Antibody side chains at the surface of a HicA family toxin

The binder covers a patch of helix, strand and loop on a HicA family toxin, part of a type II toxin-antitoxin system from a Deltaproteobacteria bacterium. The helix presents lysines and leucines, while the nearby strands and loops offer nonpolar side chains and exposed backbone. All structures and binding outcomes in this document are predicted computationally, not measured.

Target sequence: MNYTGKHLTKAALKLGYMIKEGGKHILVFDPTTGRLISIFPRGKIKKKGTLAAILKQLGVTEAELKNLI

Starting antibody Fv: VH: QVQLKESGPGLVQPSQTLSLTCTVSGFSLTDDYVNWVRQATGRGLEWMGGVLAAGRTYYNSALKSRLTITRDTSKSQVFLKMHSLQSEDTATYYCAREEVSDETTIYAMDAWGQGTTVTVSS VL: DIQMTQSPASLSASLGETVTIECRASEDIKKFLAWYQQKPGKSPQLLIYNADTLYTGVPSRFSGSGSGTQYSLKINSLQSEDVASYFCQHSFPKQQTFGGGTKLELK

Predicted complex (target, then binder):
Amino acid sequence: MNYTGKHLTKAALKLGYMIKEGGKHILVFDPTTGRLISIFPRGKIKKKGTLAAILKQLGVTEAELKNLI
Amino acid sequence: QVQLKESGPGLVQPSQTLSLTCTVSGFSLTDDYVNWVRQATGRGLEWMGGVLAAGRTYYNSALKSRLTITRDTSKSQVFLKMHSLQSEDTATYYCAREEVSDETTIYAMDAWGQGTTVTVSS
Amino acid sequence: DIQMTQSPASLSASLGETVTIECRASEDIKKFLAWYQQKPGKSPQLLIYNADTLYTGVPSRFSGSGSGTQYSLKINSLQSEDVASYFCQHSFPKQQTFGGGTKLELK
């Protein structure tokens, strides 16, 4: 399945993360500490390794991501 | 349209547990956040806590030790329980929706219930 | 926890005046700042979110500005229906705090 930054943003928001746009990227902040935890483009996430890193940063599996989007 | 309505007892005794229900319509609890806010007569607003779309809860650190927020998504209800009530807990209690949208991120309470007044007898 | 200091606590102004209400955060809140209006006997209503974005249906005489730790609400051309209490509120991080409020009255 091809994931975009829009899919990841929807999931992050449902999980309670805070979102800001920083130019062509989406910035994700921890809702408890306010620290930046992930950065990804709005467009397609082309590499599986990049997707895996983002999912780890959000604290979810791909199955959990699919249920949030 | 989006509506929230608070319900529960208007009068409670000190040391008892407050139980309030927020019944929502016009949105799903799995899509948006719901917060609880209270206001003592003639005073400011105090955020108490909330439940996020994915189900995680957050609490005001000053209230966390005696406050529990839960929900029943199938009944469109959010619950507030607060133990060890004291006279300073006399207030109007509101529930409010925080809309979650990837097109417009508001991060604010855009729809409010009418509030329910709770008096803690002395 | 982030503390919000709102000033003034009360304000009297005449119809047609421009008024400004200030809100200061103890730490950078990255424009995660909202303004609410509460008319007597009513629930609060959202006016402005993300520091400077007008909520749907709010008159354009309301505006917000600021960044970092310093934020302002401006009401241009004050009208009688603007008599209310006004509150700022941060939402970053999720330990949310309201300012102490500003009660606006007509002279």

Binder residues are marked HC (heavy chain) or LC (light chain) and numbered sequentially along each chain; unmarked residues belong to the target. Initially, the heavy chain lies mainly against L13, K14 and L15, and the light chain against M18, K20 and the stretch from F29 to G34. Each round makes replacements in the parent, the best design so far, and is compared with it.

Round 1 makes HC A54Y/V100A, which ranks worse. The tyrosine reaches L68 and still touches L15, but the alanine's backbone hydrogen bond with K14 is gone. Shortening HC V100 also removes most of its contact with L13. Either loss may outweigh the added reach.

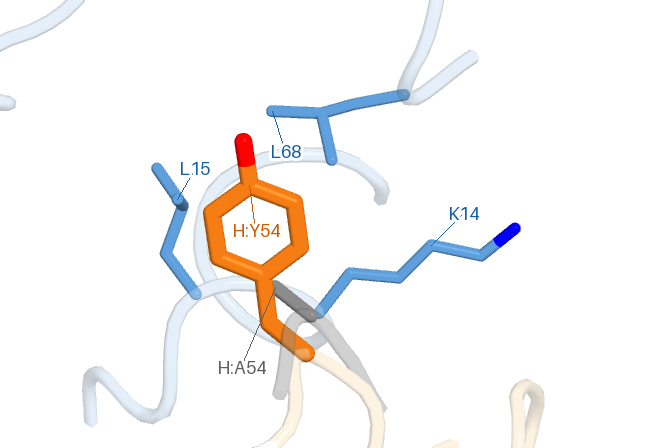
HC A54Y near target K14, L15 and L68, with the old side chain gray, the new one orange and target residues blue. Only one of the repeated predictions is pictured each time, with dashes for its possible hydrogen bonds; the text goes by what most predictions agree on, which may be fewer bonds.

In round 2, LC F92D is predicted to be tolerated, ranking about level with the parent. The phenylalanine lies against M18, F29 and G34, whereas the aspartate sits by P31 and hydrogen-bonds to T32. LC K94 gains a salt bridge with D30, while contacts with K20 disappear. Polar gains seem to balance the losses, and the parent stays.

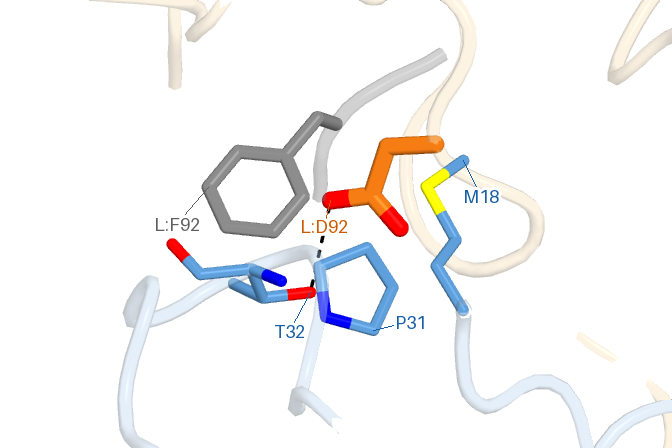
LC F92D with target M18, P31 and T32, the old binder overlaid on the new pose.

Round 3 combines HC S101D/D102V with LC P93S and is predicted to be very damaging. HC position 101 hardly reaches L13 either way. The valine touches K6, T9 and K10, but removes a negative charge beside two lysines. The serine gives up the proline's contact with T32, and LC F92 leaves M18. The blame cannot be apportioned.

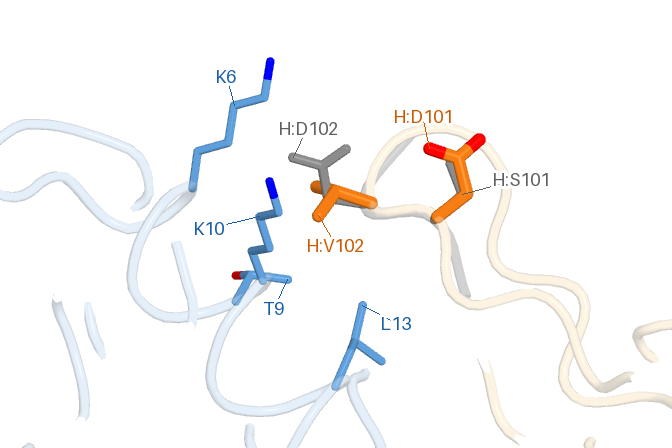
HC S101D/D102V beside target K6, T9, K10 and L13.

HC A53Q with LC F92H, in round 4, is strongly disfavored by the calculation. No reliable pose emerges, so new contacts cannot be read. The parent's alanine rests against K14, where glutamine may be too large, and histidine makes the ring facing M18 and F29 more polar.

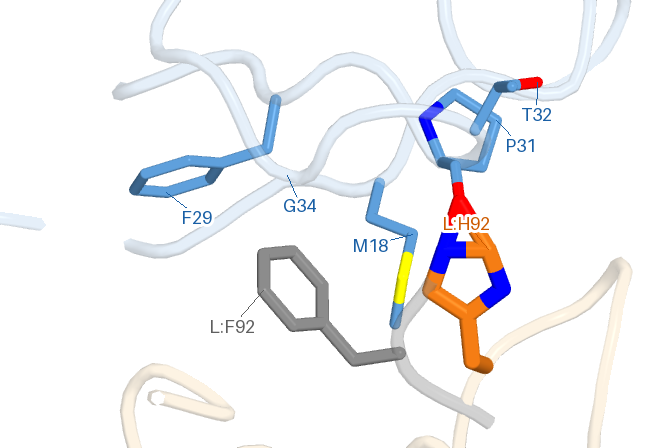
LC F92H with target M18, F29, P31, T32 and G34.

Round 5 joins HC T105S to LC K30Y/F92D, and the combination ranks better. The tyrosine trades the lysine's backbone hydrogen bond to K20 for one to the backbone of T33, and lies against T33 and G34. The aspartate hydrogen-bonds to both the side chain and backbone of T32, while the serine largely withdraws from L13. Since LC F92D alone is neutral, the gain seems to need at least one of its companions. All three enter the new parent.

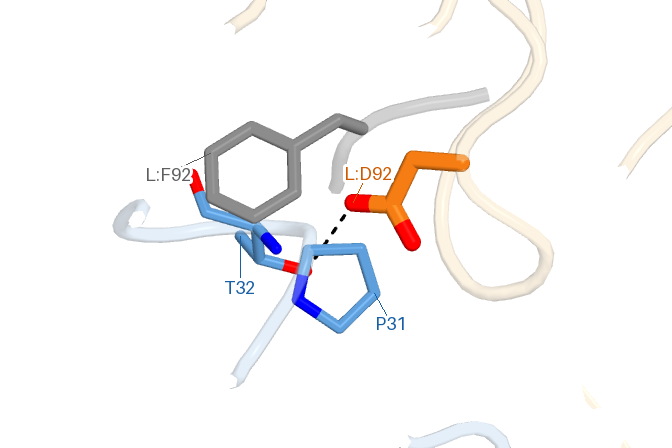
LC F92D at target P31 and T32, with the old binder superimposed on the new pose.

Round 6 tries HC A54S/S105T with LC Y30K and ranks far worse. The serine adds a hydrogen bond to the K14 backbone, but the restored threonine finds no lasting contact. The lysine touches G34 without the tyrosine's bond to T33, and LC F32 loses P31. An extra hydrogen bond does not rescue this set.

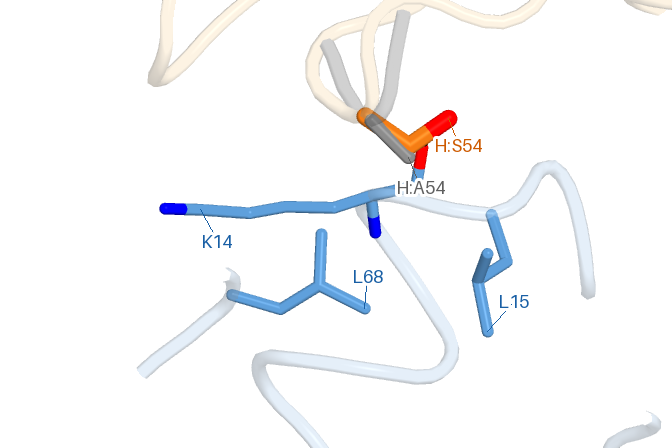
HC A54S near target K14, L15 and L68.

LC Y30E, alone in round 7, is predicted to be severely damaging. The glutamate only grazes K20, the contacts with T33 and G34 vanish, and LC F32 again leaves P31. This isolates the tyrosine's position as important, probably because a broad ring can cover backbone that a flexible, charged side chain cannot.

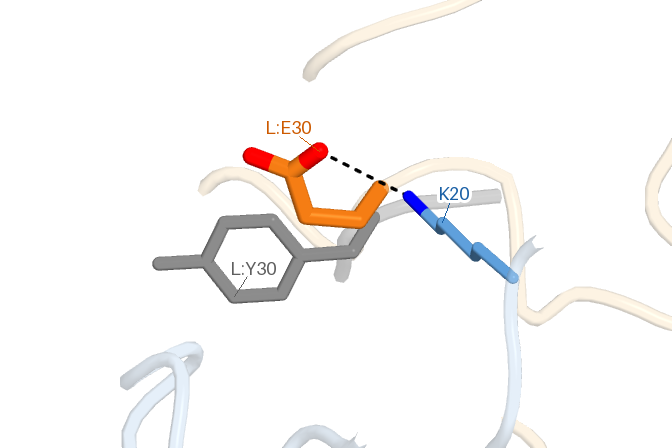
LC Y30E and target K20, with the old binder laid over the new pose.

In round 8, the calculation heavily disfavors HC S105D/Y107F with LC Y30V, and finds no convincing pose. The set removes the hydroxyl from HC Y107, which hydrogen-bonds to the Y17 backbone, and the ring that covers T33 and G34. It also puts a charge near L13. Any of these could contribute.

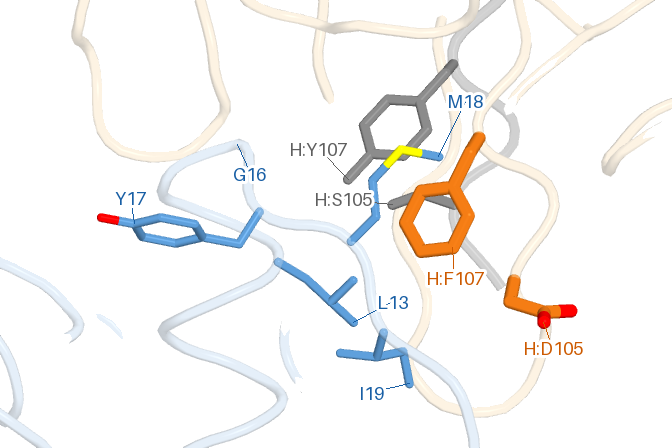
HC S105D/Y107F with target L13, G16, Y17, M18 and I19.

Round 9 brings together HC Y33A/Y107I and LC F32G, which rank worse. In the parent, HC Y33 hydrogen-bonds to the L13 and G16 backbone, HC Y107 to the Y17 backbone, and both HC Y107 and LC F32 touch M18. None of the smaller replacements holds a contact. HC T104 now reaches I19 and E21, apparently too little compensation for three rings.

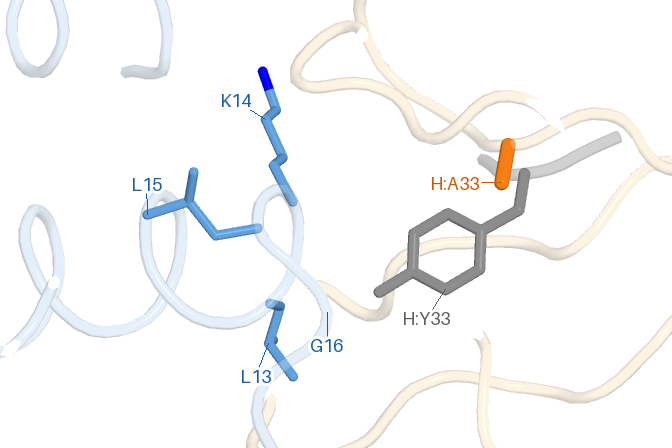
HC Y33A beside target L13, K14, L15 and G16.

HC Y33H/E98T, in round 10, is predicted to be advantageous. Histidine keeps the hydrogen bond to the L13 backbone and the contact with K14, though not the bond to G16, which LC P93 now touches. HC position 98 has no stable target contact before or after, so the contacts do not readily explain the gain. Both replacements are carried forward.

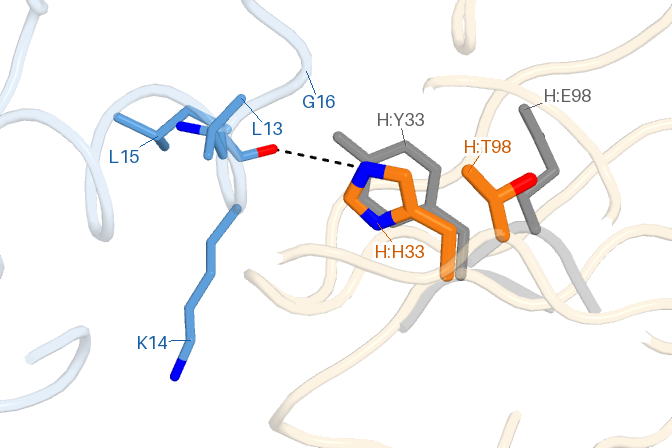
HC Y33H/E98T with target L13, K14, L15 and G16.

Round 11 introduces HC T30I/A53L and LC Y30I, ranking much worse and leaving the pose uncertain. In the parent, HC T30 makes a backbone hydrogen bond to K14, HC A53 sits against that same lysine, and LC Y30 covers G34. Crowding around K14 and loss of the flat ring are both plausible causes.

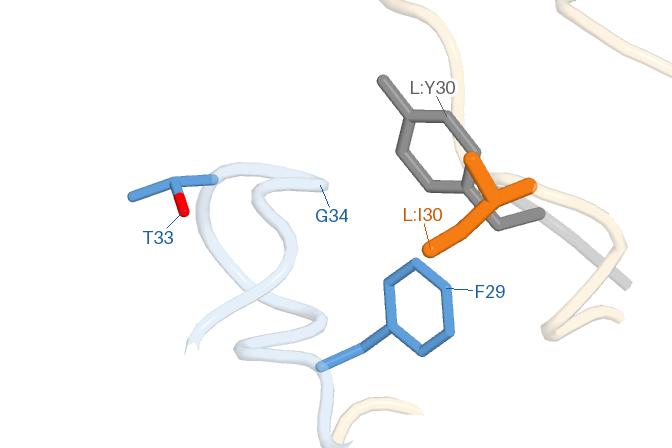
LC Y30I near target F29, T33 and G34.

For round 12, HC Y107G with LC D92Q is disfavored by the calculation. Glycine gives up the tyrosine's contacts with L13 and M18 and its hydrogen bond, in this parent, to the I19 backbone. Glutamine still touches P31 but loses both bonds to T32, perhaps because it is too long. HC S105 picks up M18, apparently without making up the difference.

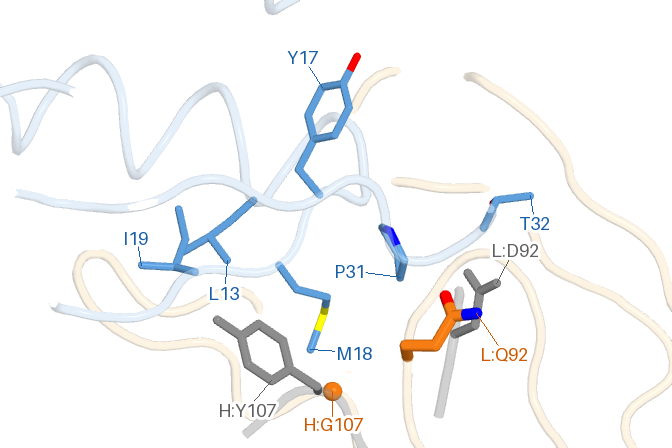
HC Y107G and LC D92Q with target L13, Y17, M18, I19, P31 and T32.

Round 13, HC A53E/D102K, is predicted to be highly damaging, and no dependable pose results. Glutamate might seem a natural partner for K14, but it needs more room than the alanine it replaces. The lysine replaces an aspartate touching T9 and could be repelled by nearby K6 and K10.

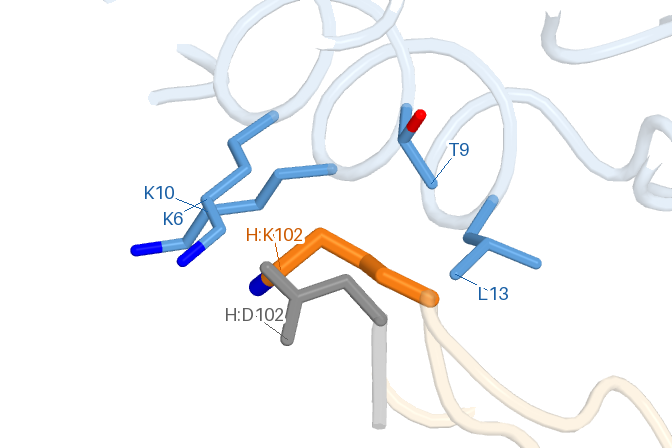
HC D102K beside target K6, T9, K10 and L13.

LC F32L, the only replacement in round 14, is favored by the calculation. Leucine retains the phenylalanine's contacts with M18 and P31. Meanwhile LC Y30 gains F29 and P31, and HC D102 forms a salt bridge with K10. A smaller nonpolar side chain may let the surrounding loops settle more closely. This design becomes the parent.

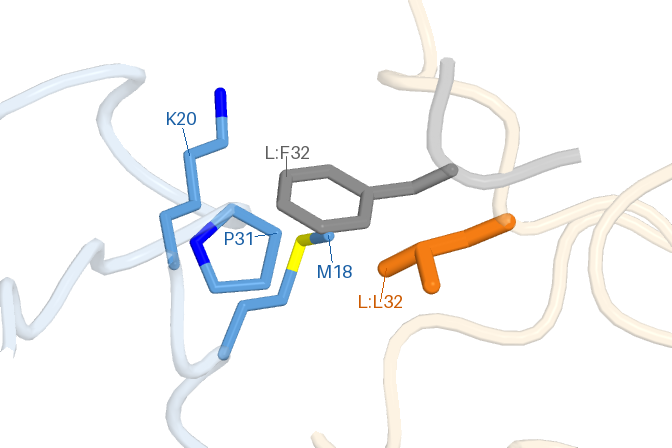
LC F32L with target M18, K20 and P31.

Round 15 tests HC A53N/R56W, which ranks far worse and yields no trustworthy pose. The parent's arginine lies along L15 and hydrogen-bonds to the G59 backbone, a reach that rigid tryptophan may not reproduce. Asparagine also adds bulk beside K14, so the two effects cannot be separated.

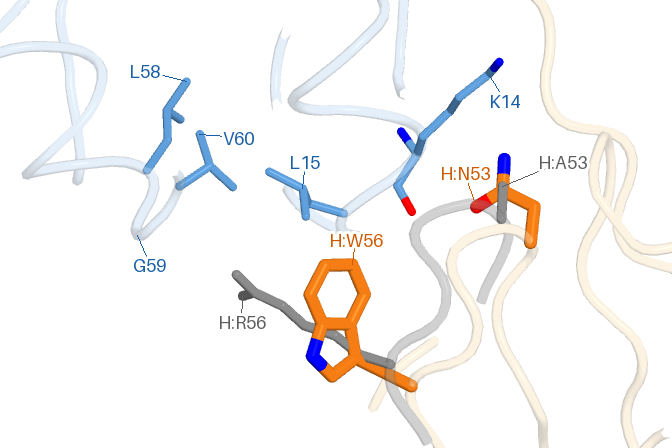
HC A53N/R56W near target K14, L15, L58, G59 and V60.

In round 16, HC R56I/V100L with LC D92L is strongly disfavored. Isoleucine scarcely meets L15 and loses the bond to G59. The HC leucine adds K14 to its L13 contact, but the LC leucine keeps only P31 and cannot replace the bonds to T32. The K10 salt bridge and the LC Y30 contacts with F29 and P31 also disappear. Nonpolar bulk seems a poor exchange for these polar anchors.

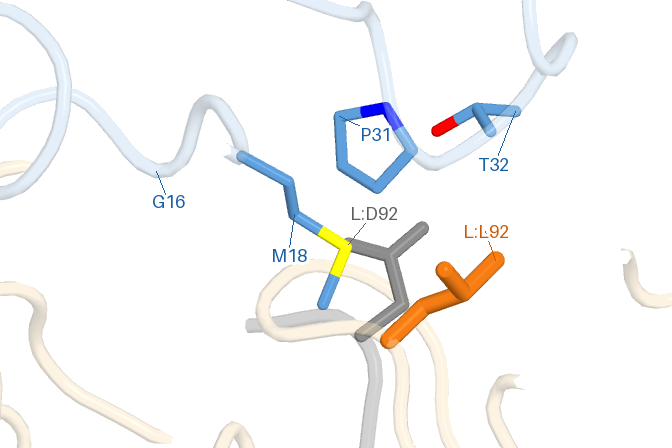
LC D92L with target G16, M18, P31 and T32.

The best design overall is the parent from round 14, carrying HC Y33H/E98T/T105S and LC K30Y/F32L/F92D. It ranks far better than the start, and its interface is predicted with confidence.

Final sequence: VH: QVQLKESGPGLVQPSQTLSLTCTVSGFSLTDDHVNWVRQATGRGLEWMGGVLAAGRTYYNSALKSRLTITRDTSKSQVFLKMHSLQSEDTATYYCARTEVSDETSIYAMDAWGQGTTVTVSS VL: DIQMTQSPASLSASLGETVTIECRASEDIYKLLAWYQQKPGKSPQLLIYNADTLYTGVPSRFSGSGSGTQYSLKINSLQSEDVASYFCQHSDPKQQTFGGGTKLELK

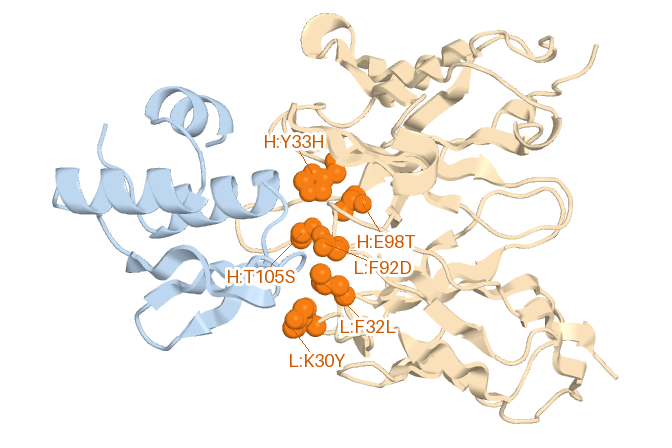
The whole final complex, with the target pale blue, the binder pale orange and side chains that differ from the start as orange spheres.

On the helix, the predictions favor a close fit around K14: a backbone hydrogen bond from HC T30, a salt bridge from HC D31, a ring such as histidine at HC 33, and alanines at HC 53 and 54. HC V100 covers L13, the acidic HC D102 meets K10, and the long HC R56 crosses L15 to the G59 backbone.

On the strands and loops, they favor tyrosine at HC 107 to combine M18 contact with a backbone hydrogen bond, tyrosine at LC 30 over F29, P31 and G34, and leucine at LC 32 against M18 and P31. A short hydrogen-bonding aspartate at LC 92 suits T32, and LC K94 pairs with D30.

The clearest predicted change to avoid is glutamate in place of LC Y30. Designs that enlarge HC A53 or A54, remove the charge of HC D102 or R56, or replace HC Y107 or LC D92 also rank worse, although each of those changes is tested only alongside others.